# Nanobody substitutions against a Puccinia sorghi DUF4219 protein

A leucine in a surface loop is the landmark of this site on the DUF4219 domain-containing protein from Puccinia sorghi, with several side chains of the starting nanobody gathered around it. All structures and binding effects here are computed, and none has been measured.

Target sequence: MEKLDLIYLKLAIDSVPVLTQDNYSIWHTRILNYFDILKIKDYFLEGKGAISKDDSRNVRTILTAKIDASVHANVITHLNKDGALLIWKAIINFFASQHAN

Starting nanobody: QVQLQESGGGLVQAGGSLRLSCAASGNTSTIATSGWYRQAPGKEREFVASIDRDDDTDYADSVKGRFTISRDNAKNTVYLQMNSLKPEDTAVYYCAVLADDVLDPLKVTIYWGQGTQVTVSS

A model of the two together, with the target as the first chain:
Amino acid sequence: MEKLDLIYLKLAIDSVPVLTQDNYSIWHTRILNYFDILKIKDYFLEGKGAISKDDSRNVRTILTAKIDASVHANVITHLNKDGALLIWKAIINFFASQHAN
Amino acid sequence: QVQLQESGGGLVQAGGSLRLSCAASGNTSTIATSGWYRQAPGKEREFVASIDRDDDTDYADSVKGRFTISRDNAKNTVYLQMNSLKPEDTAVYYCAVLADDVLDPLKVTIYWGQGTQVTVSS
Repeated sequence: MEKLDLIYLKLAIDSVPVLTQDNYSIWHTRILNYFDILKIKDYFLEGKGAISKDDSRNVRTILTAKIDASVHANVITHLNKDGALLIWKAIINFFASQHAN
Repeated sequence: QVQLQESGGGLVQAGGSLRLSCAASGNTSTIATSGWYRQAPGKEREFVASIDRDDDTDYADSVKGRFTISRDNAKNTVYLQMNSLKPEDTAVYYCAVLADDVLDPLKVTIYWGQGTQVTVSS
């Protein structure tokens, strides 16, 4: 990864707030920017295709590091904790169910 | 939709063994993770074991070394081999799967079996 790409990646990661009940919209926007820099945004928007194991590990790490304990307790389970896409979908579904009503 | 049918429960003496089976039907290609939970009377349902598409497994500390989860993809069936059973293992055991939705690619759903009773007598 080139030096400029690492700078963009660090800026994107640092811009992601810790997800709480109150900041989903900005958190979602910032996470999608991170996916866009990695060129994996469509994988998460469409729920299909494949990403590298390195990208999967990096996304799992960022998603779990950027959610607070309360959200983590409601979203992460023994069934989804090892899947980047499964974790992503669980977060999206949790907040969509609260806002749909 | 995914439907789950557990079998293999029953009464067994402490120190004995049982093998539980969970047969899946319906949209089984959507299953990402399969697992077992259990619920003893008066307690909350608790995690027992899981297995993902890559055959990576996870276990509750209380069952490590005694229980083994496995999968037969040709039969769409997940197994829980339970050895060295203790009275504390007495519970209703539930098969669970986390599956992708066919219509909404961003939705996942957990499906539960109806449960099978395991009773370990002292």

That leucine is the target's L79, touched by the binder's T33, Y37, L98 and I110. Beside the loop, a target helix presents L86, K89, I92 and N93. Numbering is sequential along each chain, with no antibody scheme. Every mutant is made from, and compared with, the best design so far, called the incumbent.

## V108I

V108I in CDR3 scores above the starting design and becomes the incumbent. Isoleucine still packs against the target's K89 and adds a backbone hydrogen bond to N93, suggesting that the larger side chain seats the loop better. This comes despite binder P105 losing contact with target E46, and binder D58 approaching the like-charged target D82.

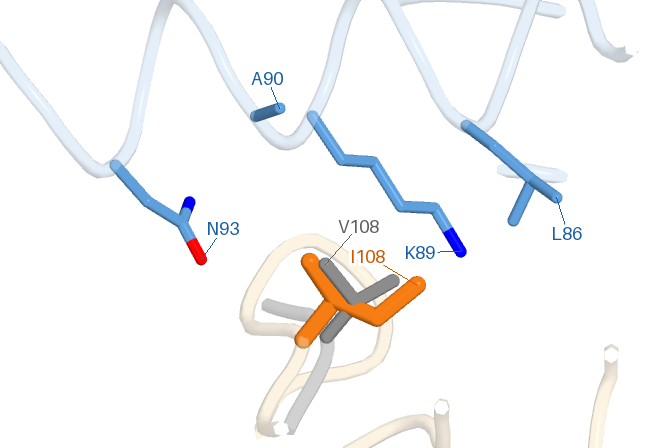
V108I beside target L86, K89, A90 and N93, with the old side chain gray, the new one orange and target residues blue. Throughout, dashed lines are the polar contacts of just the one model drawn; the text counts only contacts that most of the models share.

## D52N

D52N in CDR2 comes out level in the prediction and is not kept. Neither residue makes steady contact with the target, which may be why the charge matters little.

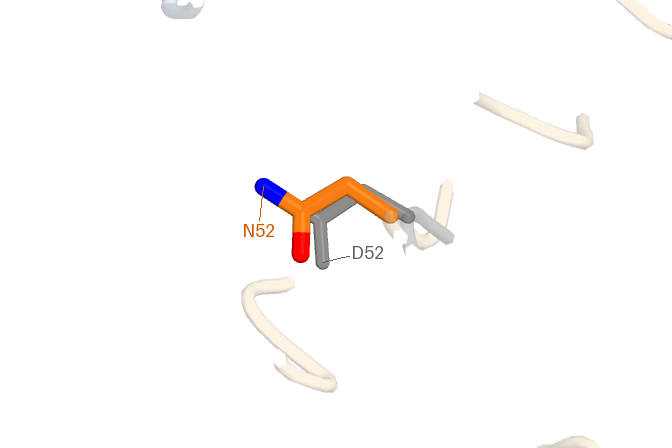
D52N, with no target residue close enough to draw.

## A32E and D100N

The predicted effect of A32E in CDR1 with D100N in CDR3 is positive, and both are carried forward. Glutamate rests on the target's L86, as alanine did. Asparagine replaces a salt bridge to target K89 with a hydrogen bond, so a neutral partner appears sufficient there. Binder D58 also no longer sits near target D82. Neither substitution can be credited alone.

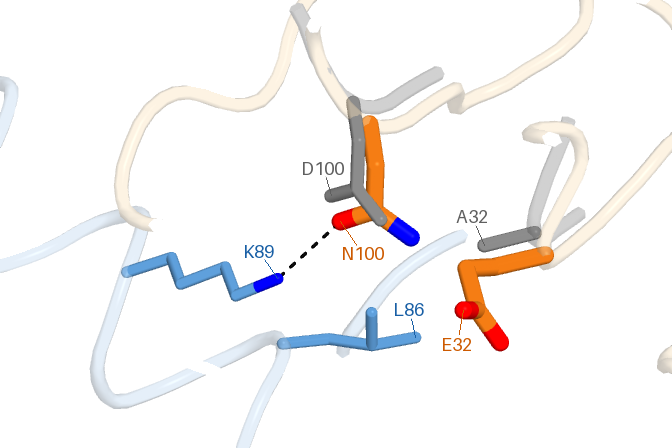
A32E and D100N with target L86 and K89.

## A96L

A96L in CDR3 scores far below the incumbent. Alanine only grazes the target's L79, and with leucine the complex cannot be modelled with confidence. There is probably too little room for the larger side chain.

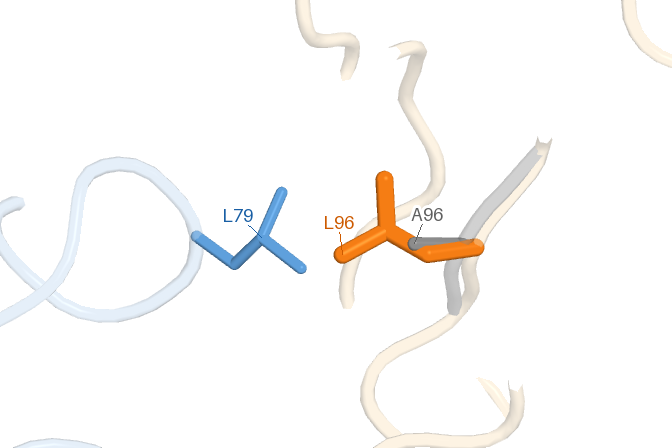
A96L laid onto the earlier design's pose, near target L79.

## L98V and I108S

Together, L98V and I108S in CDR3 come out far behind in the prediction. V98 keeps the target's L79 and L86 but no longer reaches N80. S108 merely brushes target L86, K89 and N93, where isoleucine provided packing and a backbone hydrogen bond. Both shrink a hydrophobic side chain, plausibly loosening the fit.

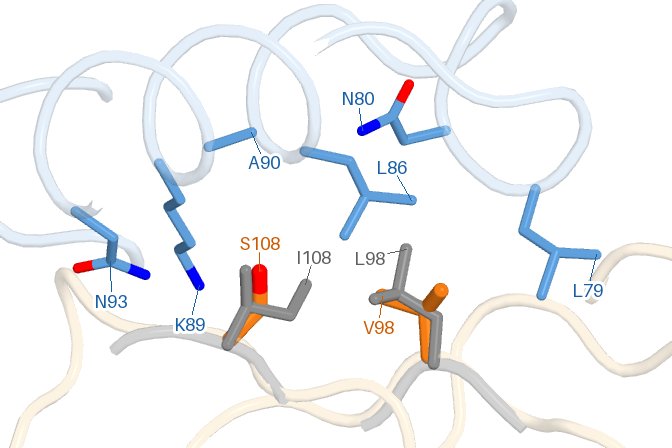
I108S and L98V with target L79, N80, L86, K89 and N93.

## D58S, N100S and L106I

Combining D58S in CDR2 with N100S and L106I in CDR3 has a strongly negative predicted effect. S58 gives up the salt bridge to the target's K81, while S100 still hydrogen-bonds to K89. I106 retains the backbone bond to target N93 but loses leucine's packing on L45 and I92. Binder I108 loses its own bond to N93. Any of these losses could contribute.

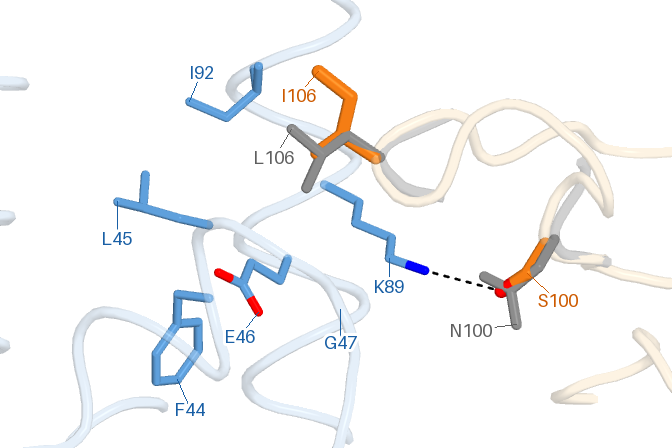
L106I and N100S with target L45, K89 and I92.

## T30S

With T30S in CDR1, the predicted effect is neutral and the incumbent stays. Neither side chain touches the target steadily, so the missing methyl group seems unimportant.

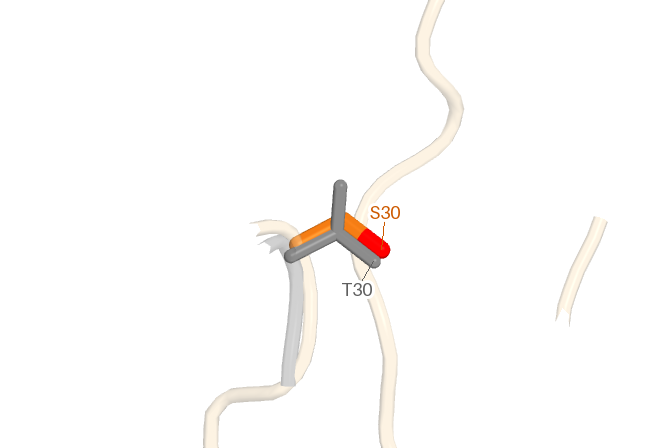
T30S, with no target residue near enough to show.

## G35H, S50P and L98G

The mutant carrying G35H in CDR1, S50P in CDR2 and L98G in CDR3 scores far below the incumbent. No reliable pose emerges. G35 and S50 lie at the fringe of the target's L79, where histidine might crowd the loop and proline might distort the binder's backbone. Glycine removes the side chain that spanned target L79, N80 and L86.

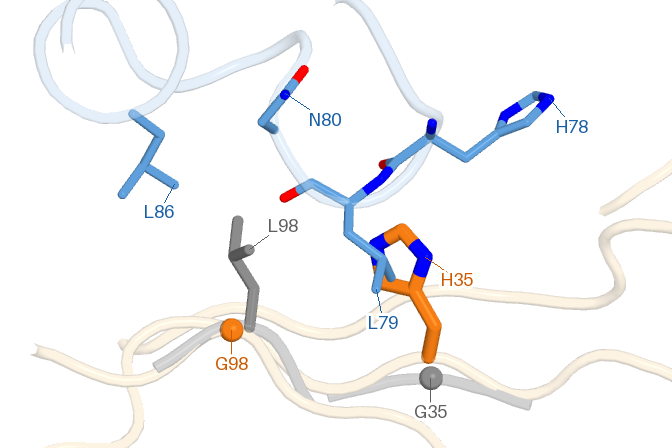
L98G and G35H laid onto the earlier design's pose, with target H78, L79, N80 and L86.

## T33M, P105V and L106V

T33M in CDR1, joined by P105V and L106V in CDR3, comes out far behind in the prediction. The placement of the nanobody becomes uncertain. In the incumbent, T33 packs on target L79 and hydrogen-bonds to its backbone, which methionine's side chain is unsuited to do. P105 and L106 make backbone bonds to target K89 and N93, so two separate anchors may be disturbed.

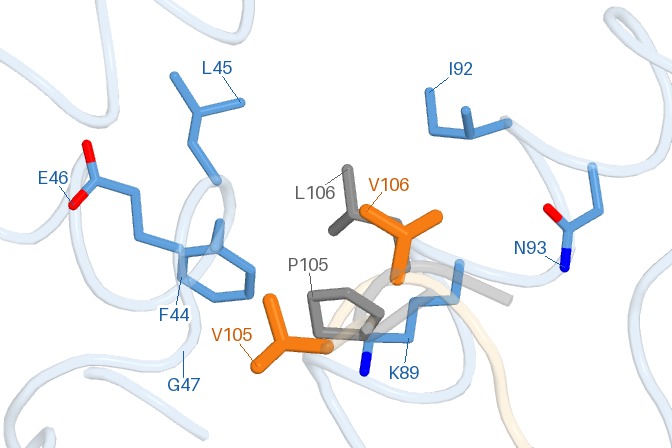
L106V and P105V with target L45, E46, K89, I92 and N93.

## S50E

The predicted effect of S50E in CDR2 is strongly negative. Serine lies lightly against the target's H78 and L79, whereas glutamate puts a negative charge near D82. Repulsion is a likely cause, and added bulk may contribute.

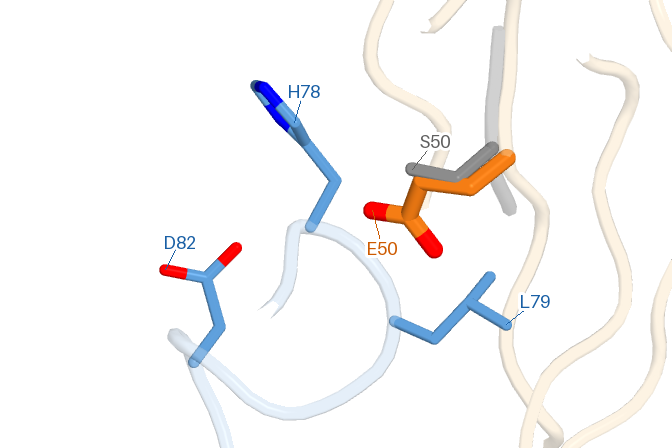
S50E with target H78, L79 and D82.

## L106F

L106F in CDR3 scores below the incumbent. The ring keeps contact with the target's L45 but loses I92 and the backbone bond to N93, and binder I108 also lets go of N93. This patch seems to need leucine's shape as well as its hydrophobicity.

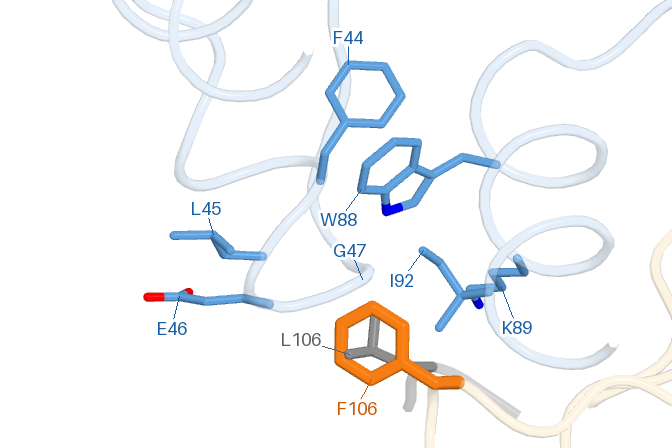
L106F with target F44, L45, W88 and I92.

## T28I, D52N and I110T

T28I in CDR1, D52N in CDR2 and I110T in CDR3 together come out ahead in the prediction, giving a new incumbent. Positions 28 and 52 have no steady target contact before or after, and T110 only skims target L79, where isoleucine packed. These contacts do not explain the gain. D52N was neutral alone in an earlier design, but the other two are never tested singly.

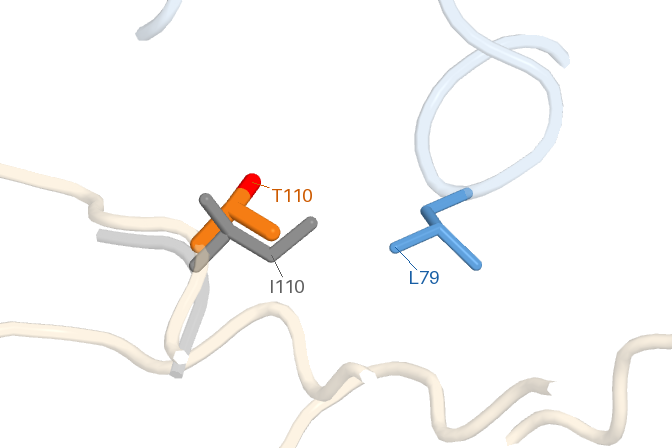
I110T beside target L79.

## T33L and S50L

Pairing T33L in CDR1 with S50L in CDR2 has a strongly negative predicted effect. The model finds no dependable binding position. L33 lacks the hydroxyl that can bond to the backbone of target L79, and L50 adds bulk beside target H78 and L79. Either could unsettle the fit around that loop.

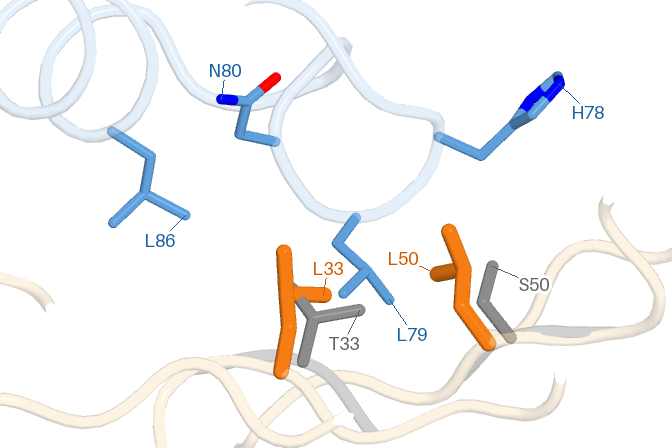
T33L and S50L with target H78, L79, N80 and L86.

## G35A and L106P

G35A in CDR1 with L106P in CDR3 scores far below the incumbent. A35 and T110 now pack on the target's L79, while binder Y37 loses it. Proline, which has no backbone NH, makes none of leucine's contacts with target L45, G47, I92 and N93. Binder N100 and P105 also lose their bonds to target K89, suggesting that this stretch of CDR3 pulls away.

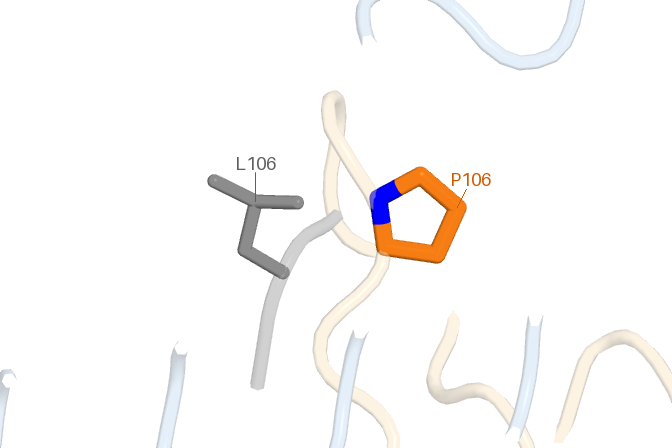
L106P with the old binder laid onto the new pose and no target residue close enough to draw.

## E32M, S34P and K107T

For E32M and S34P in CDR1 plus K107T in CDR3, the predicted effect is strongly negative. The resulting pose is too uncertain to read. Beforehand, E32 packs on the target's L86, while S34 and K107 just graze L79 and N93, respectively. Proline might bend the backbone beside binder T33, but its role is not isolated.

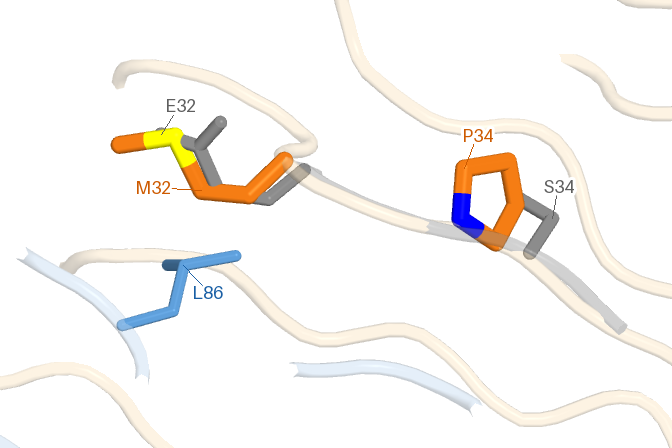
E32M and S34P with target L86.

## L98I

L98I in CDR3 comes out far behind in the prediction. Isoleucine touches the same target residues, L79, N80 and L86, but the rest of the loop changes. Binder N100 and P105 lose their bonds to target K89, and L106 loses I92, although I108 gains packing on L85 and L86. Branching nearer the backbone, as valine also does, may shift CDR3 out of position.

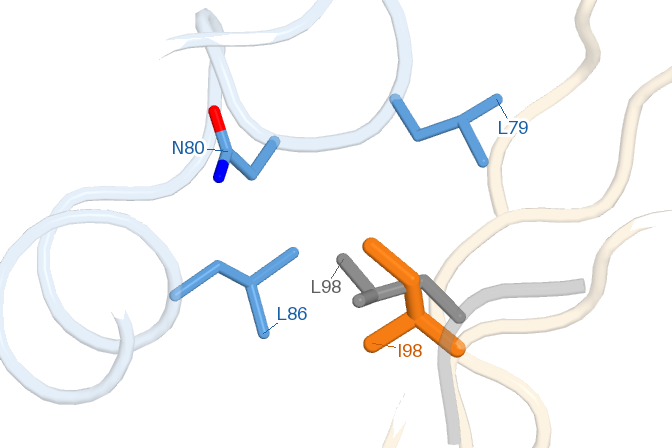
L98I with target L79, N80 and L86.

## P105R, L106I and T110P

The CDR3 mutant with P105R, L106I and T110P scores far below the incumbent. R105 keeps the backbone bond to the target's K89 but trades packing on E46 for contact with K48, bringing two positive charges together. I106 keeps its bond to target N93 yet loses L45, G47 and I92. P110 makes no steady contact, while I108 gains target L86. Repulsion and lost packing are both plausible causes.

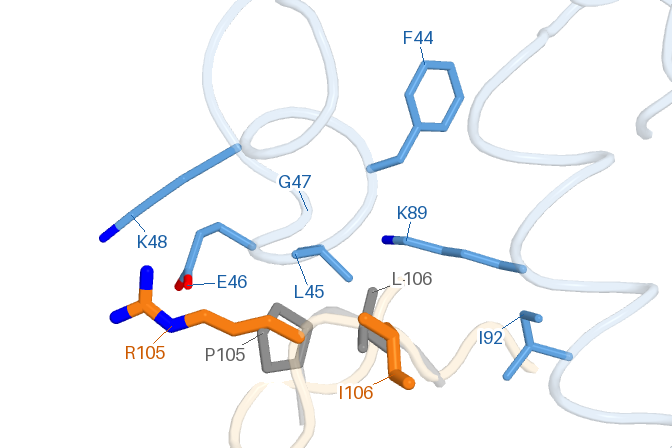
L106I and P105R with target L45, E46, K48, K89 and I92.

## What the predictions favor

The best design carries T28I, A32E, D52N, D100N, V108I and I110T. It scores far above the start, with a confidently modelled interface.

Final nanobody: QVQLQESGGGLVQAGGSLRLSCAASGNISTIETSGWYRQAPGKEREFVASINRDDDTDYADSVKGRFTISRDNAKNTVYLQMNSLKPEDTAVYYCAVLANDVLDPLKITTYWGQGTQVTVSS

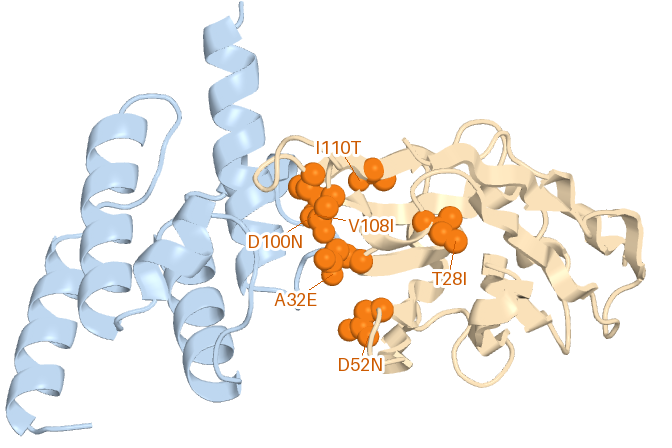
The final complex, with the target pale blue, the binder pale orange and side chains that differ from the start as orange spheres.

Around the target's L79, the predictions favor a hydrogen-bonding threonine at binder position 33, tyrosine at 37 and, specifically, leucine at 98. Binder F47 packs on target H78, and the acidic D58 pairs with target K81.

Along the target helix, the favored design places E32 against L86, a hydrogen-bonding side chain at 100 against K89, and isoleucine at 108 across K89. Binder P105, L106 and I108 supply backbone bonds to target K89 and N93, with leucine at 106 also fitting against L45, G47 and I92.

The predictions argue against extra bulk at binder position 96, an acid at 50 near target D82, and even closely related replacements for L98 or L106. With less certainty, since they appear only in combinations, they also disfavor larger residues at 35, a positive charge at 105 near target K48, and new prolines near the interface.